A proline in a surface loop of a ferredoxin from Eubacteriales marked this binding site, lying among cysteines, glycines and aliphatic side chains, with charged residues around them. The binder was an antibody Fv. All structures and binding effects described here were computed rather than measured.

Target sequence: MKRLKFAKSKCIGCQLCAQACSAMHEGEYAPSKARIGIETYYDKGGELKYKDSFCILCGICKKQCPVDAISLEEHIIVDHDKCIGCGVCQRACPKKVIRIRDEKSYICDTCDGDPACVKICPQNALTFE

Starting binder: VH: EVQLLESGGGLVQPGGSLRLSCAASGFDFDDYLMAWVRQAPGKGLEWVSRINGFTGAIHYADSVKGRFTISRDNSKNTLYLQMNSLRAEDTAVYYCAGSSYYYDPETGQPPLLGSNHWGQGTLVTVSS VL: DIQMTQSPSSLSASVGDRVTITCRASQSIHDILAWYQQKPGKAPKLLIYKASNLHTGVPSRFSGSGSGTEFSLTISGLQPDDFATYYCQQMKSKPWTFGQGTKVEIK

Folding the sequences together gives this model.
């Protein structure tokens, strides 16, 4: 099962991956609507650090969903007709990557096996393998 | 043991304001959907407002939108309903209700898709 | 908005009778429906969650069934303690509407 991989050493913090993700899924460049994320910050020693939010296909969100709206096949699938936006999946996610908007859960779907975030990264910091 | 205690009801004139409180004990607000549900005299139950304890999402019935504000204070474990521009049709008993929809391993409580905790209700009367 | 229609609005029955209350949703709510009992002057009490699951401490004479748009609450062997008004509520989407209620009276 292929998933996104992130190489911190190659990342320059440009946020193009989050913008491509939101454009692909929402039709707008809004990082808050992306289903992935990278936070950058400087530690006490002045070194650049990263906090990545990419789905690892662990399936915990599926197990915890009280309405059985989530399945795991090649990627996570959310049935928005069943989903009630309760936030249980978001709370349970170890990568903190799940978004809740308008009473629905939004989870990375790998763009059906063709991730826009991988294609847009100018430093090849993201791979799909 | 979970307890919900409403207060702040009373008599108020049309156009007036009132703030209801619901003091909660025995649970963590972050784990619950909290709601206000009202019942006019001799009438059925009507959902008024809801706040998701984890996501913070807030919703209102159309009949109260723009006039009522739900809020919470986690340090006091208290839910509030600020009611402004009150009308005669807002006259009702107001209930505070809580619903858990995740499994709690400490209590053994299963995920519920319904309100399993209710306060005693507080009466709001809006009349001249 | 999802409308919840209960029927009947009231009924009279004898102790020991089997009574059935129905609740119809205007569109599918899957199984995301709760049933409540309310006695005069008291807060509602949860009976059934997720259409058919009996809440802890509720007598086994209560049962729920249905999915999609059609639901029922059945009381098998009606007891004096069952004099109350019963409400369904959908919990699928806003606004989280209740049915109009069904008042159960014992003859």
């Amino acid at each position: 099962m292929k998933r996104l991989k992130f190489a911190k050493s190659k990342c320059i913090g440009c946020q193009l991956c989050a913008q491509a993700c939101s454009a692909m899924h929402e039709g707008e460049y809004a990082p808050s609507k992306a289903r992935i994320g990278i936070e950058t910050y400087y530690d006490k020693g002045g070194e650049l650090k990263y906090k990545d939010s990419f789905c690892i296909l662990c399936g915990i969100c599926k197990k915890q969903c009280p309405v059985d709206a989530i399945s795991l096949e090649e990627h996570i699938i959310v049935d928005h007709d069943k989903c009630i936006g309760c936030g249980v999946c978001q709370r349970a996610c170890p990568k903190k990557v799940i978004r809740i908007r308008d009473e629905k859960s939004y989870i990375c779907d790998t763009c059906d096996g063709d991730p826009a975030c991988v294609k847009i990264c100018p430093q090849n910091a993201l791979t799909f393998e | 043991e979970v307890q919900l205690l409403e207060s702040g009801g009373g008599l108020v004139q049309p156009g007036g304001s009132l703030r209801l409180s619901c003091a909660a004990s025995g649970f963590d607000f972050d784990d619950y959907l909290m709601a206000w549900v009202r019942q006019a005299p001799g009438k059925g139950l009507e959902w008024v407002s809801r706040i998701n304890g984890f996501t913070g999402a807030i919703h209102y019935a159309d009949s109260v939108k723009g006039r009522f504000t739900i809020s919470r204070d986690n340090s006091k474990n208290t839910l509030y309903l600020q009611m402004n521009s009150l009308r005669a049709e807002d006259t009702a008993v107001y209930y505070c209700a809580g619903s858990s929809y995740y499994y709690d391993p400490e209590t053994g409580q299963p995920p519920l898709l319904g309100s399993n905790h209710w306060g005693q209700g507080t009466l709001v009367t809006v009349s001249s | 908005d999802i409308q919840m229609t209960q029927s009947p609005s009231s009924l009279s029955a004898s102790v020991g009778d089997r009574v059935t209350i129905t609740c119809r949703a205007s569109q599918s709510i899957h199984d995301i429906l709760a049933w409540y009992q309310q006695k005069p002057g008291k807060a509602p009490k949860l009976l059934i969650y997720k259409a058919s699951n009996l809440h802890t401490g509720v007598p086994s004479r209560f049962s729920g069934s249905g999915s999609g748009t059609e639901f029922s609450l059945t009381i098998s062997g009606l007891q004096p303690d069952d004099f109350a008004t019963y409400y369904c509520q959908q919990m699928k989407s806003k606004p989280w509407t209740f049915g109009q209620g069904t008042k159960v009276e014992i003859k």

Heavy- and light-chain residues carry the prefixes H: and L:, while target residues carry none. Numbering is sequential along each chain and follows no antibody scheme. Each trial was made on, and compared with, the best design so far, called the parent sequence.

Trial 1 combined H:F54Q+H:T55Y+L:K92I. H:F54 had rested against G87, Q90 and R91, H:T55 had touched I100, and L:K92 had hydrogen-bonded to the D81 backbone. For predicted binding, the combination was strongly detrimental. No reliable bound structure emerged, and the three substitutions could not be judged separately.

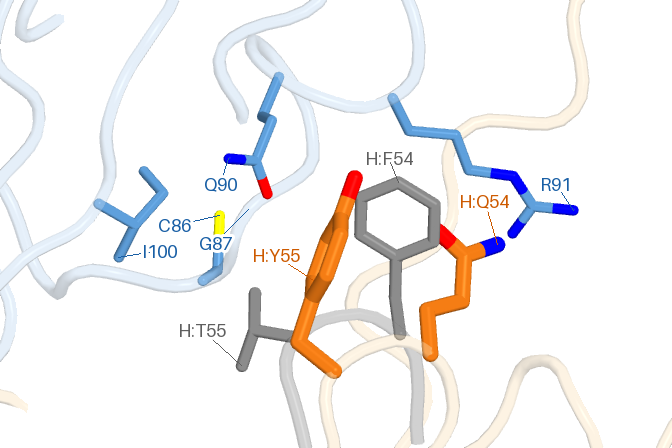
H:T55Y and H:F54Q are overlaid on the parent pose near G87, Q90, R91 and I100, with old side chains gray, new ones orange and target residues blue. Dashes in these pictures mark polar contacts in a single prediction; the text counts only contacts that most of the models share.

Trial 2 made H:F54Y alone, adding a hydroxyl to the ring beside G87, Q90 and R91. What this did to computed binding was leave it about as it was, and the parent sequence stayed. Tyrosine still met Q90 and R91, suggesting that either aromatic ring suited this surface.

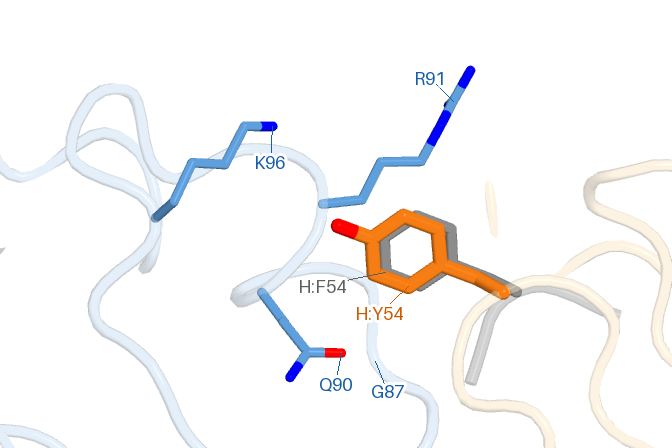
H:F54Y is shown with G87, Q90, R91 and K96.

Trial 3 tested H:F54Y+H:P110R+H:P111S. Besides the ring at G87, Q90 and R91, it replaced two CDR-H3 prolines: H:P111 had lain against P66, while H:P110 had no steady partner. The variant probably bound better, according to the prediction, and became the parent sequence. H:R110 hydrogen-bonded to Q64 and lay along Q64 and P66, H:S111 only grazed P66, and H:R50 gained a salt bridge to E103. Since H:F54Y alone had been neutral, the proline replacements likely mattered, arginine offering both a long aliphatic stem and a hydrogen-bonding tip.

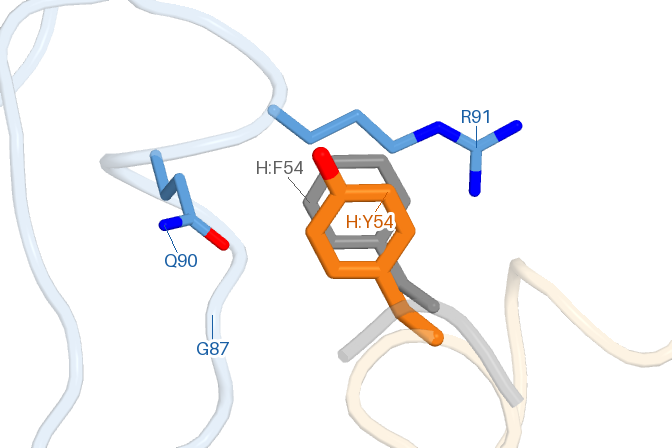
H:F54Y is shown with G87, Q90 and R91.

Trial 4 introduced L:H30D, where histidine had hydrogen-bonded to D81 and leaned on K82. This substitution within the binding region was predicted to disfavor binding strongly. The complex could not be modelled with confidence, but a carboxylate facing D81 would plausibly have turned attraction into repulsion.

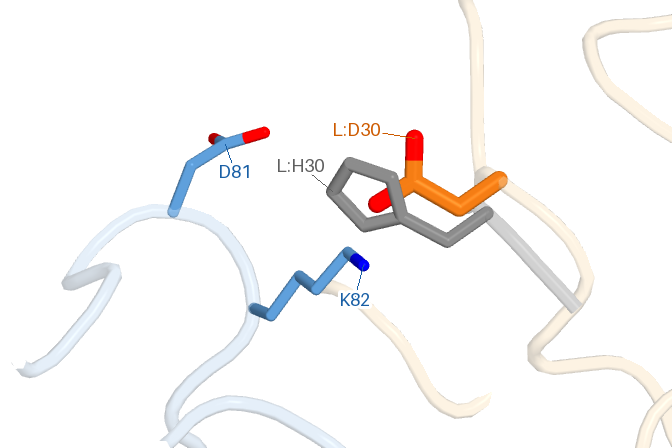
L:H30D is overlaid on the parent pose beside D81 and K82.

Trial 5 made H:D31L+H:Y101W+H:G108D+L:I32R. H:D31 had formed a salt bridge with R91, H:Y101 had covered P66, C86 and V88, the H:G108 backbone had hydrogen-bonded to Q64, and L:I32 had touched V67. With these substitutions, the modelled hold on the target loosened greatly. No dependable pose was found. The missing partner for R91 and a new charge beside nonpolar V67 were among the possible causes.

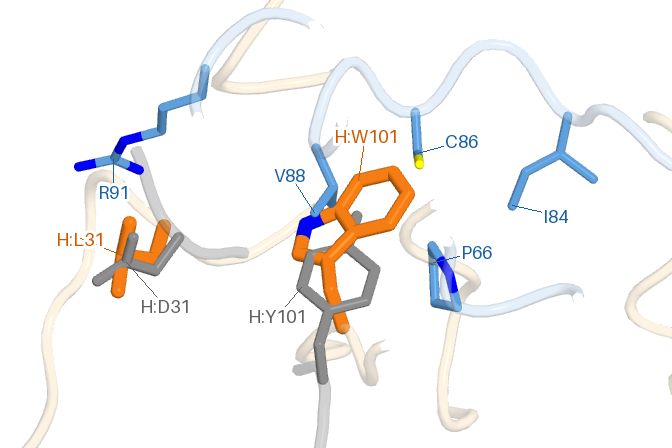
H:Y101W and H:D31L are overlaid on the parent pose near P66, C86, V88 and R91.

Trial 6, H:R50H, replaced the arginine paired with E103. The variant's predicted grip loosened sharply, and its placement was uncertain. Histidine, shorter and mostly uncharged, probably could not sustain the salt bridge.

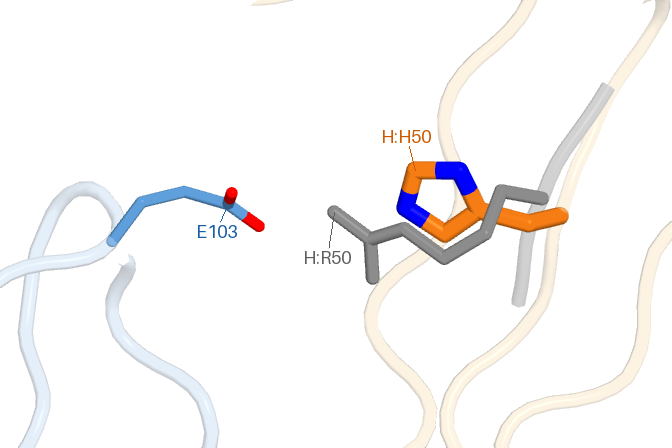
H:R50H is overlaid on the parent pose beside E103.

Trial 7 combined H:D31M+H:N52L+H:Y101R+H:Q109S. The old residues had, respectively, paired with R91, hydrogen-bonded to the C86 backbone, covered P66, C86 and V88, and brushed K63. For computed binding, the set was highly detrimental. It yielded no trustworthy structure, but its chemistry looked mismatched, with nonpolar groups at polar contacts and a charge on a nonpolar patch.

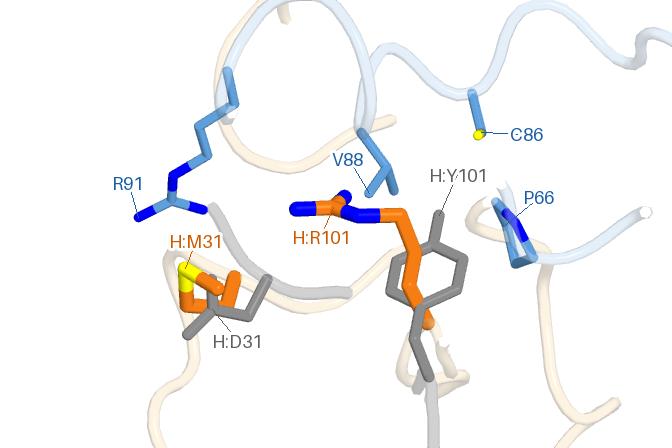
H:Y101R and H:D31M are overlaid on the parent pose near P66, C86, V88 and R91.

Trial 8 tested H:D28N+H:S99A+H:Y101F+H:Q109H. H:Y101 had sat on P66, C86 and V88, whereas H:D28 had only skimmed R91, H:Q109 had grazed K63, and H:S99 had lacked a lasting contact. What the set did to predicted binding was strengthen it, and all four were carried forward. H:F101 kept the same partners, H:Y54 reached V88, and L:K92 regained a hydrogen bond to the D81 backbone lost in trial 3. A ring without a hydroxyl may have suited the nonpolar patch better, although that change was not isolated.

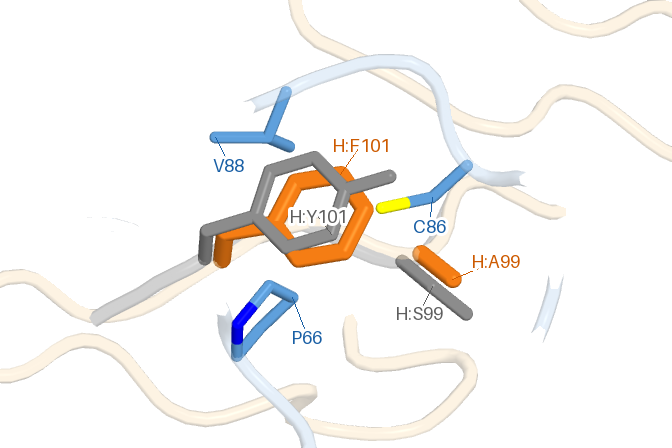
H:Y101F and H:S99A are shown with P66, C86 and V88.

Trial 9 made H:R110L+H:S111W+H:L112V. H:R110 had engaged Q64 and P66, while its two neighbors had lightly touched P66 and, for H:L112, also I84. By the prediction, the variant probably bound far worse. No clear binding mode emerged. Leucine could not reproduce the side-chain hydrogen bond to Q64, and tryptophan may have crowded the loop.

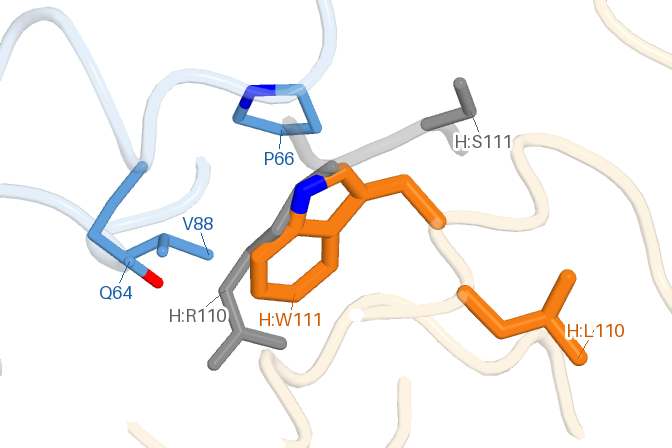
H:R110L and H:S111W are overlaid on the parent pose near Q64, P66 and V88.

Trial 10, H:L112F, changed only the leucine that had skimmed P66 and I84. This substitution favored binding in the model and entered the parent sequence. Phenylalanine settled against V67 and I84, its larger ring apparently reaching hydrophobic surface that leucine had covered poorly.

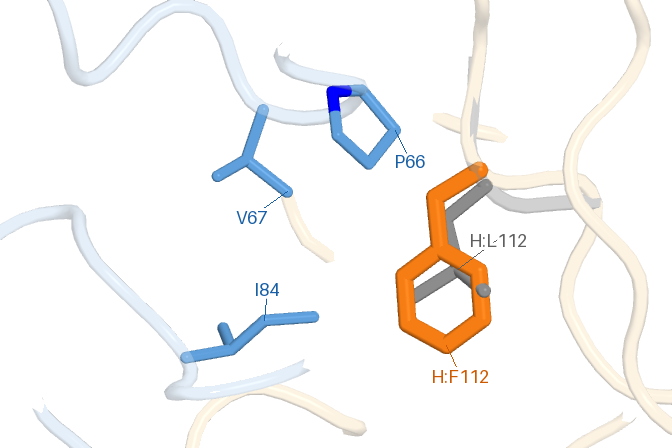
H:L112F is shown with P66, V67 and I84.

Trial 11 combined H:G53Y+H:Y54H+H:S111G. The H:G53 backbone had hydrogen-bonded to R91, H:Y54 had lain over G87, V88 and R91, and H:S111 had brushed P66. With these substitutions, the computed hold on the target loosened markedly. New contacts could not be assigned reliably, but bulk in place of glycine, next to a smaller and more polar ring, may have spoiled the fit around R91.

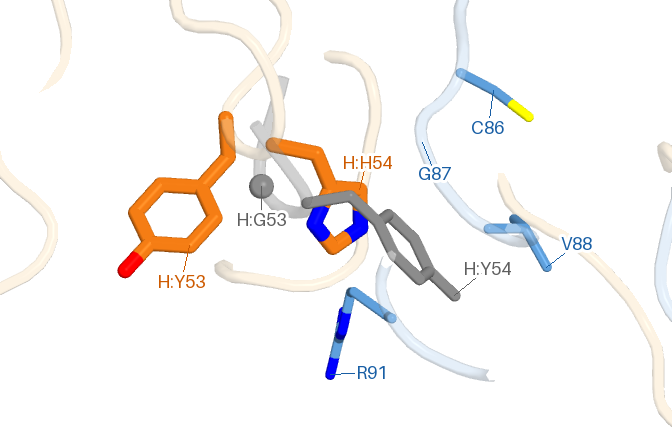
H:Y54H and H:G53Y are shown with C86, G87, V88 and R91.

Trial 12, H:R110G, concerned the side chain that had hydrogen-bonded to Q64 and stretched along Q64 and P66. The variant's predicted grip loosened greatly. Glycine made only a main-chain hydrogen bond with the K63 backbone. Because the substitution stood alone, it implied that the arginine contacts were important, though added loop flexibility could also have contributed.

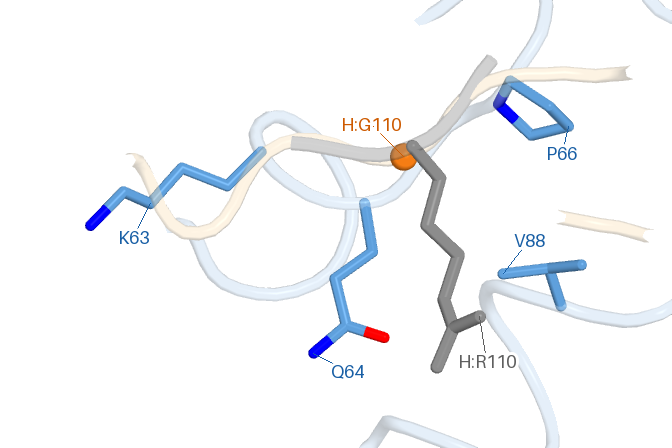
H:R110G is shown with K63, Q64 and P66.

Trial 13 tested H:T107G+H:R110Y+L:I32K+L:K92G. H:T107 had barely reached K63, H:R110 had held Q64 and P66, L:I32 had met V67, and L:K92 had hydrogen-bonded to the D81 backbone. For modelled binding, the set was severely detrimental, and it gave no convincing pose. Losing the arginine was a plausible cause, as was placing a charge against V67.

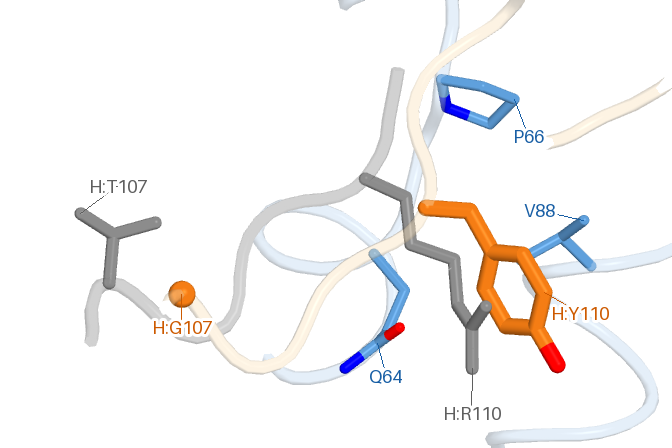
H:R110Y and H:T107G are shown with Q64, P66 and V88.

Trial 14 made H:T55L+L:H30Y+L:S93K. H:T55 had touched I100, L:H30 had engaged D81 and K82, and L:S93 had no regular partner. What these substitutions did to predicted binding was weaken it greatly. The geometry remained unresolved, but larger side chains may have fitted poorly beside I100 and D81.

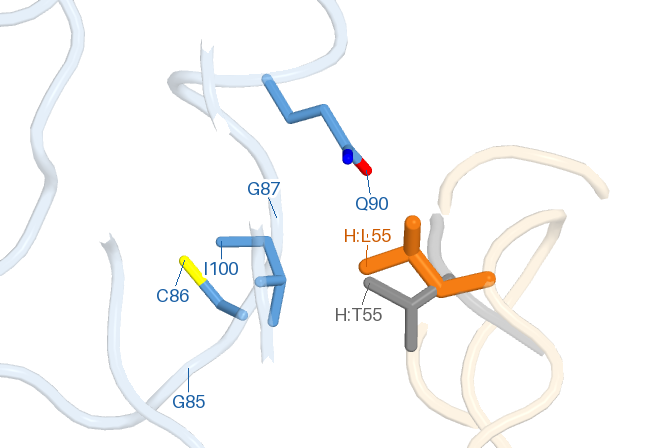
H:T55L is shown with G85, C86, G87, Q90 and I100.

Trial 15 combined H:L33Y+H:N52F+H:F112L. H:L33 had made no consistent contact, H:N52 had hydrogen-bonded to the C86 backbone, and H:F112 had rested on V67 and I84. The variant probably bound far worse, as computed. H:F52 lay against G85 and C86 without the hydrogen bond, while H:L112 kept V67 and bonded to the P66 backbone but gave up I84. H:Y54 also slipped off G87 and V88. Undoing trial 10 and losing a polar anchor may both have contributed.

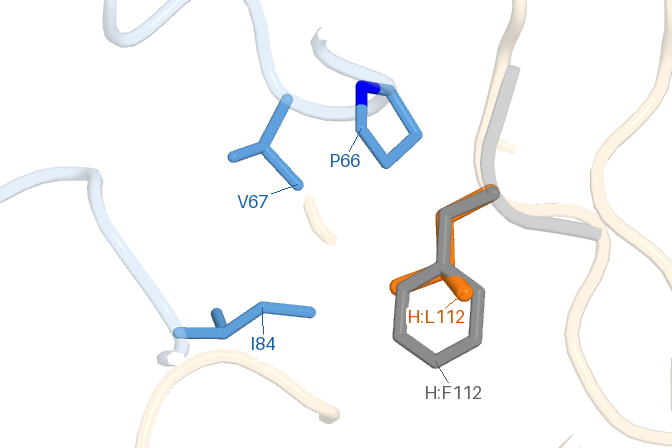
H:F112L is shown with P66, V67 and I84.

Trial 16 introduced L:P95V at a CDR-L3 position with no steady target contact. The substitution was predicted to favor binding and was kept. Valine made no steady contact either, so the contacts did not explain the gain.

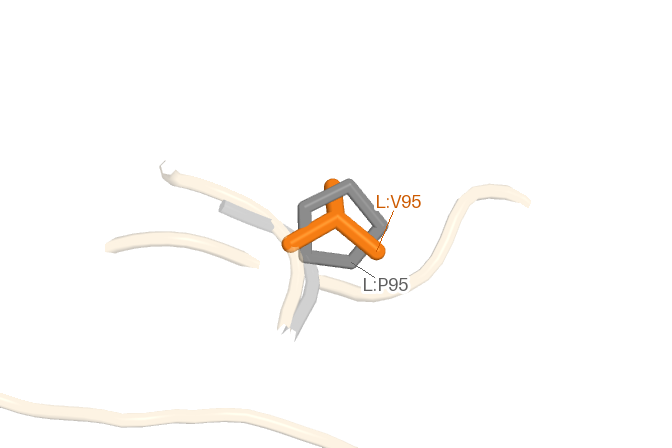
L:P95V is shown with no target residue near enough to draw.

That variant was the best overall, carrying H:D28N+H:F54Y+H:S99A+H:Y101F+H:Q109H+H:P110R+H:P111S+H:L112F+L:P95V. It was predicted to bind far better than the starting design, with an interface modelled at moderate confidence.

Final binder: VH: EVQLLESGGGLVQPGGSLRLSCAASGFNFDDYLMAWVRQAPGKGLEWVSRINGYTGAIHYADSVKGRFTISRDNSKNTLYLQMNSLRAEDTAVYYCAGASFYYDPETGHRSFLGSNHWGQGTLVTVSS VL: DIQMTQSPSSLSASVGDRVTITCRASQSIHDILAWYQQKPGKAPKLLIYKASNLHTGVPSRFSGSGSGTEFSLTISGLQPDDFATYYCQQMKSKVWTFGQGTKVEIK

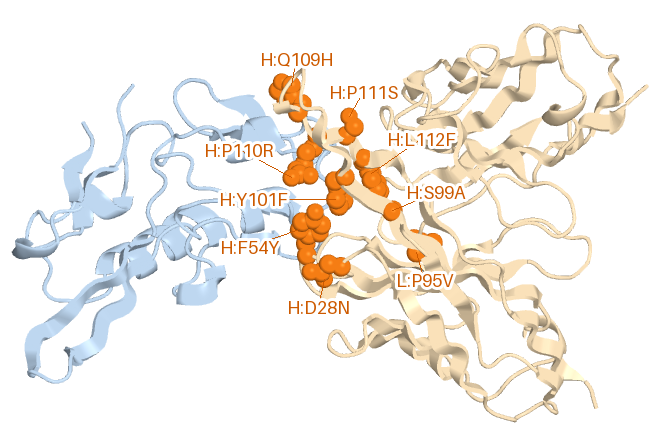
The whole final complex is shown with the target pale blue, the binder pale orange and side chains that differ from the start as orange spheres.

Against this target, the predictions favored nonpolar cover for P66 and its neighbors: phenylalanine at H:101 over P66, C86 and V88, phenylalanine at H:112 over P66, V67 and I84, and the retained L:I32 against V67. Beside these, they favored arginine at H:110 to span P66 and Q64, and accepted either phenylalanine or tyrosine at H:54 against R91.

Around that core, the favored design matched polar partners: H:D31 with R91, H:R50 and H:H59 with E103, H:N52 with the C86 backbone, L:H30 and L:K92 with D81, L:K50 with D68, and L:K94 with D102. Single substitutions gave the clearest support to H:R50, H:R110, H:F112, L:H30 and, without a visible contact, L:V95. The predictions argued against an acid facing D81 and against shortening either arginine. Less certainly, because those changes came in groups, they also disfavored charges on the hydrophobic patch and nonpolar replacements for H:D31 or H:N52.